# Shaping a Minibinder for an ArsR-Type Domain

The target is an HTH arsR-type domain-containing protein from the Terrabacteria group.

Target sequence: MDAFAALGEPRRREILRLVSAAELSVGEIARRFEVTRPAISQHLRVLKEAGLVTERRNGTKRLYRARPETIAELRAYLEAFWDDSLRSLKGAAEQEEQQRRTRHGRRHESH

Starting binder: PDLKLLKKLIKQLIEVDKKFKKAKKELDKAIKKKEKLEKEGGDKEEQKELLMKIKKIFFAMLDYLAELQTIIALIKEQLAQ

Computed backbone of the complex, before any changes:
Amino acid sequence: MDAFAALGEPRRREILRLVSAAELSVGEIARRFEVTRPAISQHLRVLKEAGLVTERRNGTKRLYRARPETIAELRAYLEAFWDDSLRSLKGAAEQEEQQRRTRHGRRHESH
Amino acid sequence: PDLKLLKKLIKQLIEVDKKFKKAKKELDKAIKKKEKLEKEGGDKEEQKELLMKIKKIFFAMLDYLAELQTIIALIKEQLAQ
Repeated sequence: MDAFAALGEPRRREILRLVSAAELSVGEIARRFEVTRPAISQHLRVLKEAGLVTERRNGTKRLYRARPETIAELRAYLEAFWDDSLRSLKGAAEQEEQQRRTRHGRRHESH
Repeated sequence: PDLKLLKKLIKQLIEVDKKFKKAKKELDKAIKKKEKLEKEGGDKEEQKELLMKIKKIFFAMLDYLAELQTIIALIKEQLAQ
């Protein structure tokens, strides 16, 4: 799963923000959002599979934090995705303009 | 399409693009300053404050990206009408 698919969910963005500031367990994260541990565990699995967080075992606890490289990697990815999003919009606008010109260019005097 | 709504959405797109580009410049500047401090063995408290600023800017940029995606989806919907 790519990083933007993982960060499409507002809750996962907030979790990433929390674990960028501190190393936290599932329980600590769940308490801050007042949601269940299974719900938080599911979000963390998605973030981990996307490479946005790392897991460290400390005794019987699993602690999560944002991967140290995340900001640098996501910075370049954000710029690329920003450009792709604008390019997608430009393509949609150009397609609509071409369709409008085709209808105009092929009309008979019935217009 | 609703031309009044489309004009409003395009204005919002331009505004969020300006915010993103400004944040990118500030992020690049903050990262460069942090790298210089690390290389020169600079003040650790200043390095910590700069890292917190970098994280804050980065998450603001993520919020702008989500906003952009929403605006683009709405514009595409209008263009398809």

Every structure and outcome here is a computed prediction, with no binding measured.

## Along the binder's two helices

The first mutant carries L65V and I72Q. Binder L65 rests against target F4, L78, F81 and W82, and binder I72 against target S85 and L89. Does the pair hurt or help predicted binding?

Neither, so the starting design remains the current lead. V65 loses target L78 and Q72 loses S85, while binder L13 reaches target L86 and L89, perhaps compensating.

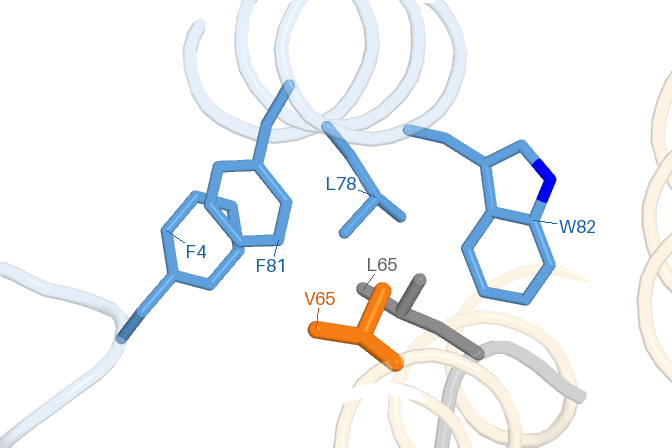
L65V beside target F4, L78, F81 and W82, with the old side chain gray, the new one orange and target residues blue. In every panel, a dashed line is a polar contact in that particular model; some don't hold up in repeat predictions, and the text doesn't count them.

Say we make L62F and K76H. Binder L62 touches target L7 and L78, while K76 hydrogen-bonds to target S88 and lies along L89 and A92. Should we expect a gain, a loss or no real change?

A predicted loss. The mutant cannot be placed reliably on the target, so no contacts tell us which replacement is responsible.

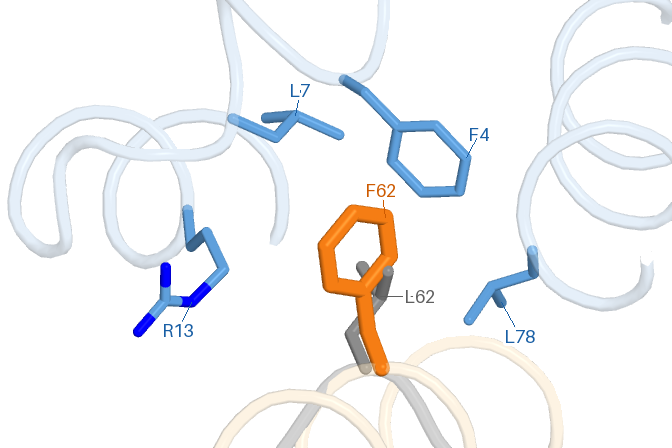
L62F with target F4, L7, R13 and L78.

Binder D28 forms a salt bridge with target R75, close to the like-charged E79, and binder L68 leans on target W82. What becomes of binding with D28K and L68H?

It is predicted to be impaired, and the arrangement of the complex is uncertain. Lysine might repel R75, or histidine might suit W82 poorly.

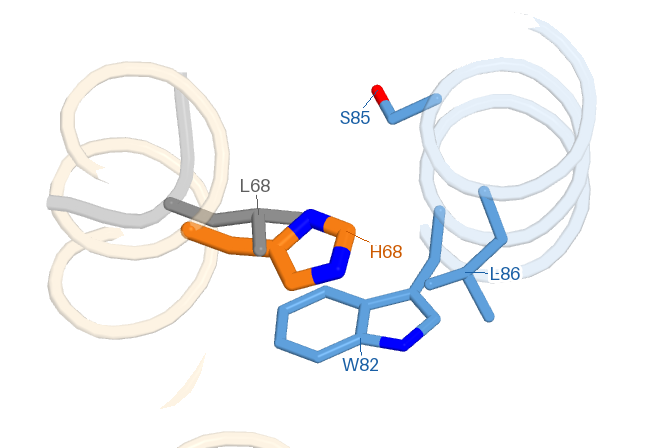
L68H near target W82, S85 and L86.

Now take L68H alone, changing only that leucine against target W82. Is this an improvement over the current lead?

No, it is a predicted step backward, again without a dependable structure. L68H is enough to do harm, possibly because a polar ring covers tryptophan less well than leucine does. The effect of D28K stays unknown.

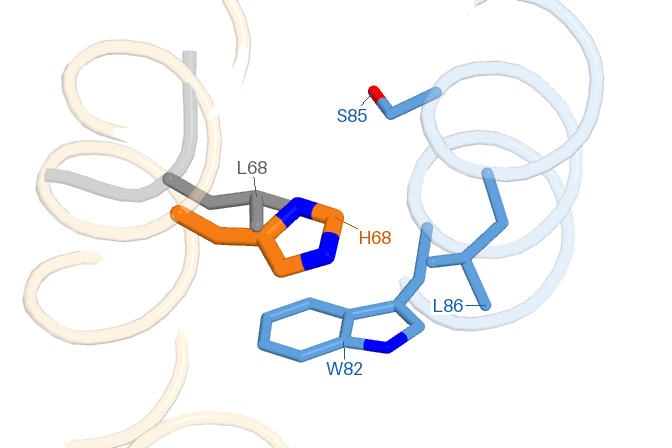
L68H alone, with target W82, S85 and L86.

## The aromatic middle of the interface

Binder F58 sits against target I71, L74 and L78, and its neighbor F59 against target L16, R17 and S20. Do F58L and F59K together hurt or help?

They hurt predicted binding. The new contacts are unresolved, but losing both rings plausibly removes nonpolar surface, and lysine would bring positive charge near R17.

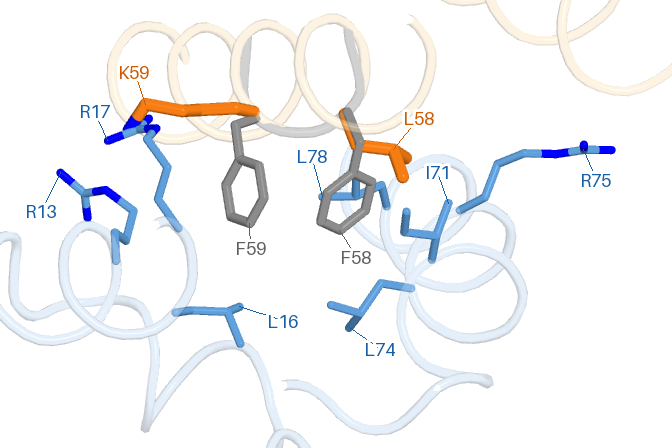
F58L and F59K laid onto the current lead's pose, with target L16, R17, I71, L74 and L78.

Suppose we put D17F and D28Y into the first helix, where D17 hydrogen-bonds to target W82 and D28 pairs with target R75. Gain, loss or no real change?

A large predicted loss, with no trustworthy placement. Phenylalanine cannot keep the hydrogen bond, nor tyrosine the salt bridge, so either may contribute.

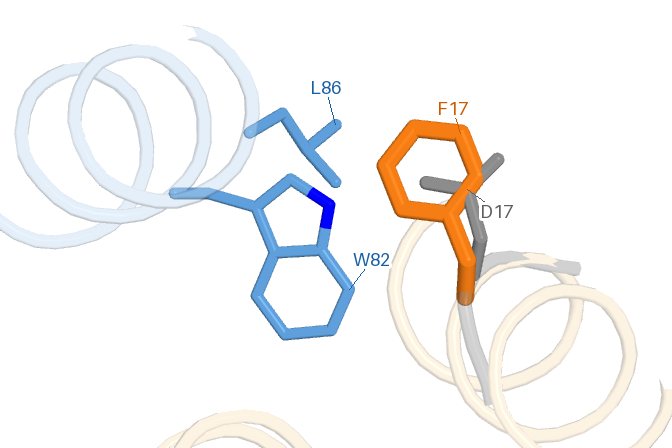
D17F superimposed on the current lead's pose, beside target W82 and L86.

Next come F59Y, at the ring facing target L16, R17 and S20, and I75L, at a contact with target L89. How would you characterize the outcome?

Binding is modelled as impaired. Both replacements look conservative, and without a reliable complex we cannot tell whether the added hydroxyl or the shifted branch matters.

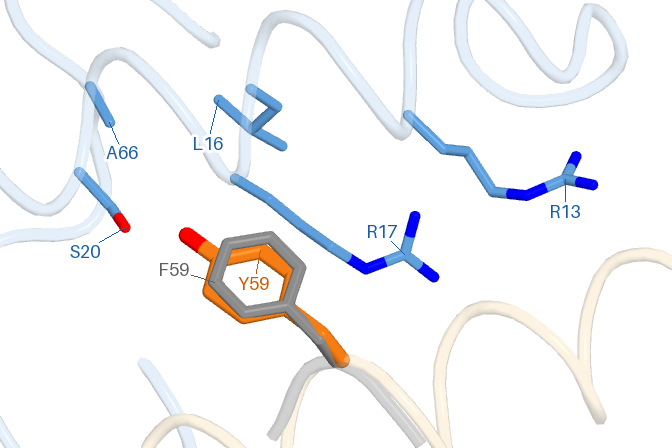
F59Y among target R13, L16, R17, S20 and A66.

F58W and F59D change the binder rings that meet target I71, L74 and L78 on one side and L16, R17 and S20 on the other. Does this mutant improve on the current lead?

No, it is predicted to fall far behind, with its position unsettled. Tryptophan may be too bulky, and aspartate may be costly to bury.

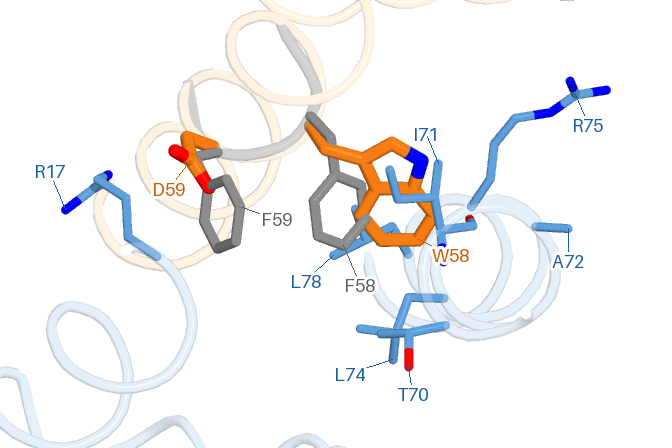
F58W and F59D laid onto the current lead's pose, with target R17, I71, L74 and L78.

In the binder's first helix, F20 lies against target L78 and W82. Does F20I hurt or help?

It hurts, according to the prediction. No clear complex emerges, but isoleucine is also hydrophobic, which suggests that the ring's shape or reach matters.

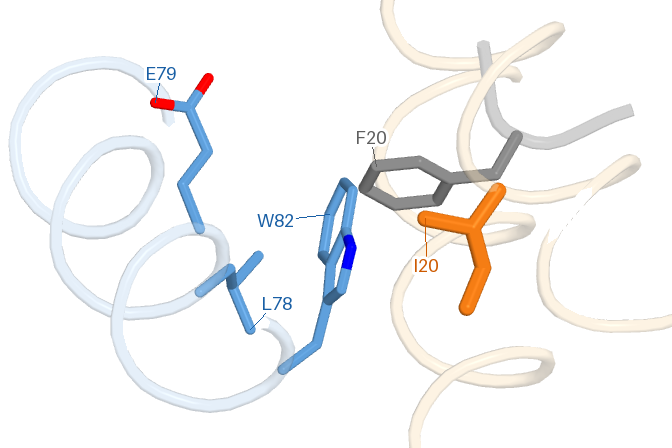
F20I beside target L78, E79 and W82.

Say we combine F20I, at that contact with target L78 and W82, with V16M, whose valine also touches W82. Is that a gain, a loss or no real change?

A predicted loss against the current lead. The contacts remain uncertain, and the longer methionine apparently cannot make up for the missing ring.

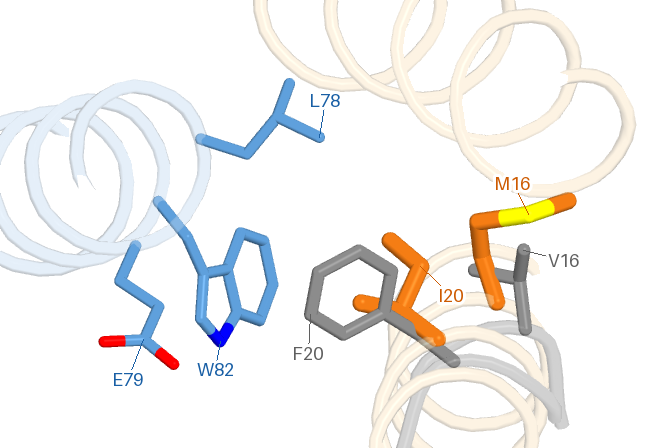
F20I and V16M with target L78, E79 and W82.

F20R puts a positive charge in place of the ring on target L78 and W82, near the acidic E79. What happens to binding?

It is computed to be impaired, with no firm placement to inspect. Any attraction to E79 probably fails to repay the lost aromatic packing.

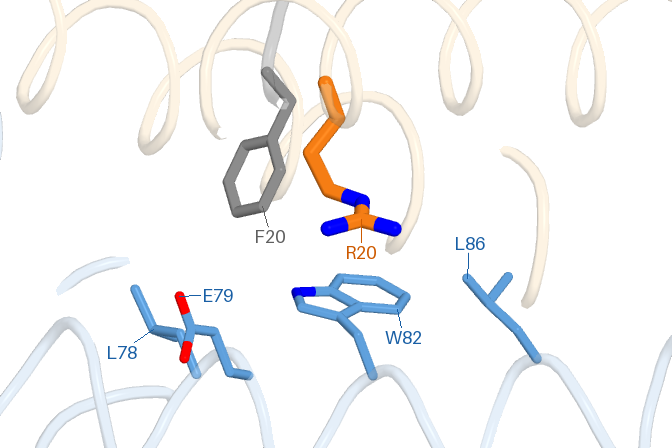
F20R near target L78, E79, W82 and L86.

## Facing the target's N-terminal helices

Binder K55, in the second helix, hydrogen-bonds to the backbone of target S20. Is K55Y an improvement over the current lead?

Yes, a large predicted improvement, and this mutant becomes the current lead. Y55 nestles against target L16, R17, S20 and I71, so its ring probably helps by spanning two target helices. Binder L51 and M52 now reach target S20 and R17, respectively. Binder F59 trades target L16 and S20 for R13, and binder D63 loses its salt bridge to R17.

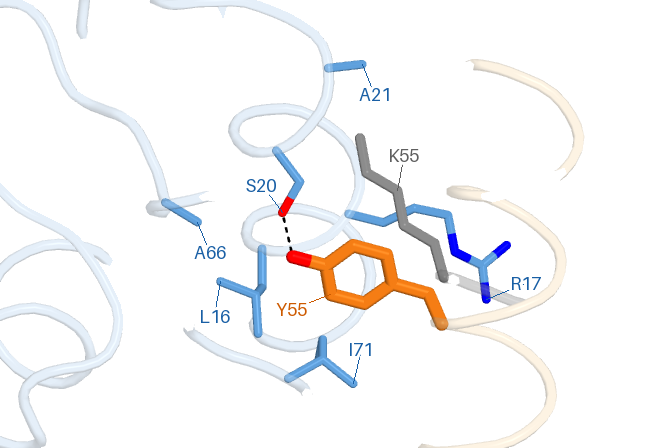
K55Y among target L16, R17, S20 and I71.

In the current lead, L62 touches target F4 and L7, and L68 touches target W82 and L86. Do L62W and L68Y hurt or help?

They hurt predicted binding badly. W62 adds target A3, R13 and L78, and Y68 swaps L86 for S85. Binder D17 settles against target W82, but binder V16 and Y64 both lose it. The larger rings may disturb the surrounding fit, so added contacts need not mean a better design.

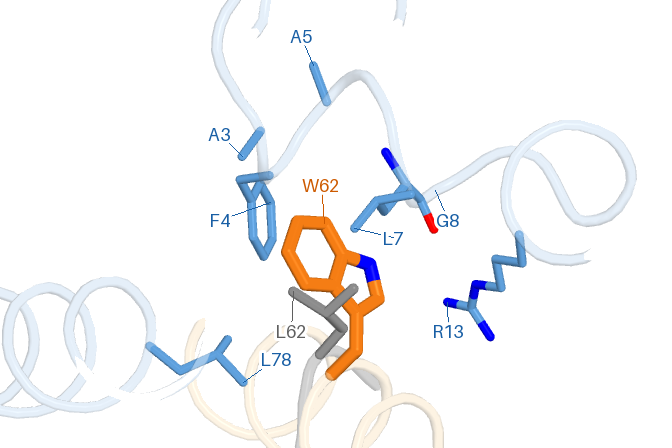
L62W with target A3, F4, L7, R13 and L78.

Suppose we introduce K56D and L62M. Binder K56 has no consistent partner, while L62 meets target F4 and L7. Gain, loss or no real change?

A predicted gain, and both replacements join K55Y in the current lead. D56 forms a salt bridge with target R17, and M62 keeps F4 and L7. Binder K48 also reaches target A21, and F59 regains target L16. The new charge pair is a plausible cause, though flexible methionine may help too.

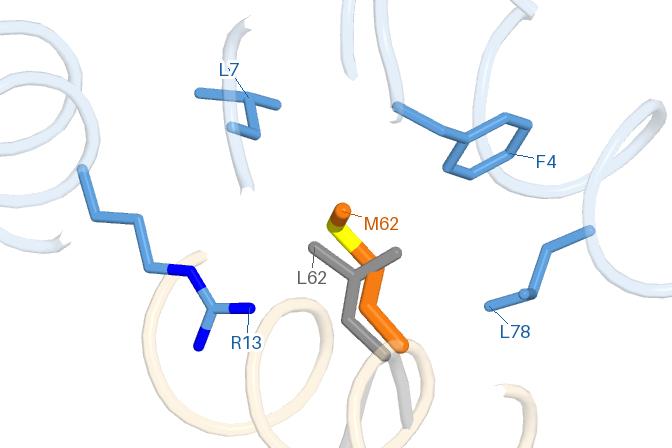
L62M beside target F4, L7, R13 and L78.

## The flanks of the hydrophobic face

Binder I72 now lies against target S85, L86 and L89. How would you describe the effect of I72N?

Predicted binding is impaired. N72 hydrogen-bonds to the backbone of S85 and keeps L89, but loses L86. Glutamine was tolerated here alongside L65V in the starting design, so the cost may reflect asparagine's shorter reach as well as its polarity.

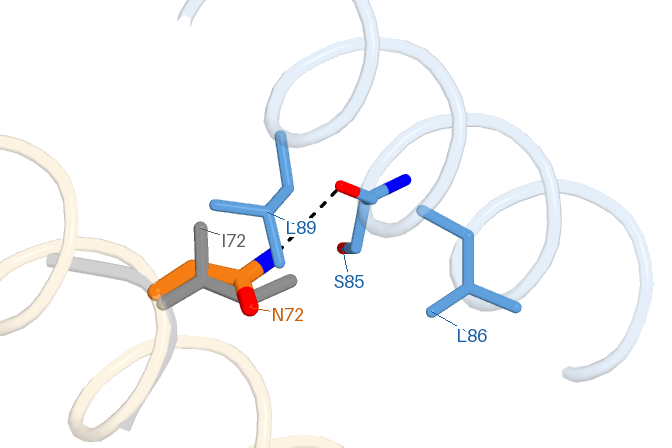
I72N with target S85, L86 and L89.

Binder D63 now makes a salt bridge with target R13. Does D63E improve on the current lead?

No, it is predicted to be on par and is not kept. E63 makes the same bridge, suggesting that either length of acid serves.

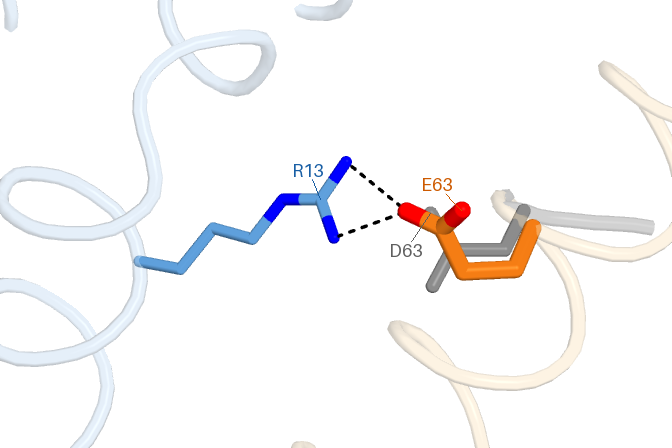
D63E facing target R13.

Consider F20Y with L51A. Binder F20 currently touches target L78, E79 and W82, and binder L51 touches target S20. Does the pair hurt or help?

It helps predicted binding, and both replacements enter the current lead. Y20 keeps L78 and W82 while hydrogen-bonding to E79. A51 sits against target S20 and A21, its backbone hydrogen-bonded to S20. The added hydroxyl may matter, or alanine may allow a closer approach, but their effects cannot be separated.

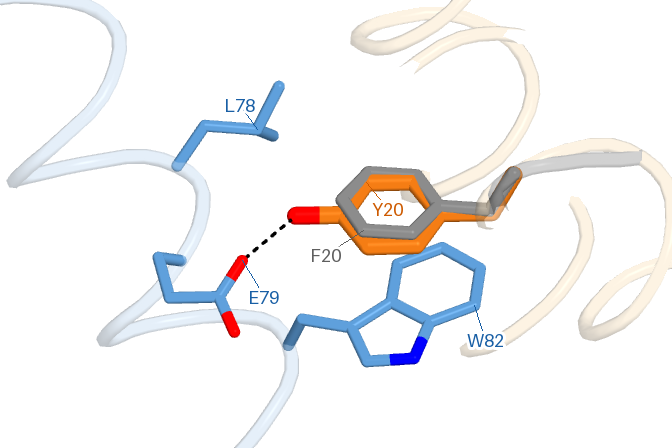
F20Y beside target L78, E79 and W82.

## The whole interface

The best design carries F20Y, L51A, K55Y, K56D and L62M. Its interface is confidently modelled, and it is predicted to bind far better than the start.

Final binder: PDLKLLKKLIKQLIEVDKKYKKAKKELDKAIKKKEKLEKEGGDKEEQKELAMKIYDIFFAMMDYLAELQTIIALIKEQLAQ

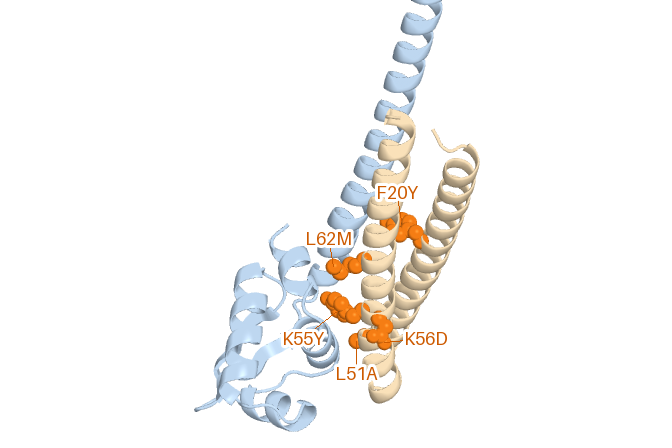
The final complex, with the target pale blue, the binder pale orange and side chains that differ from the start as orange spheres.

So what does this target want? The predictions most clearly favor tyrosine at binder position 55, between target L16, S20 and I71. They also favor an aromatic ring at 20 against target L78 and W82, leucine at 68 beside W82, and isoleucine over asparagine at 72.

Paired replacements give more tentative support to phenylalanines at binder 58 and 59, methionine at 62 and a small residue at 51. Around this core, the favored design sets acids at 28, 56 and 63 opposite target R75, R17 and R13, and keeps the hydrogen bond from binder D17 to target W82.

The predictions argue against removing the ring at binder 20 or placing histidine at 68. With less certainty, they also disfavor charge at 59, bulky rings at 62, and aromatic replacements for the acids at 17 and 28.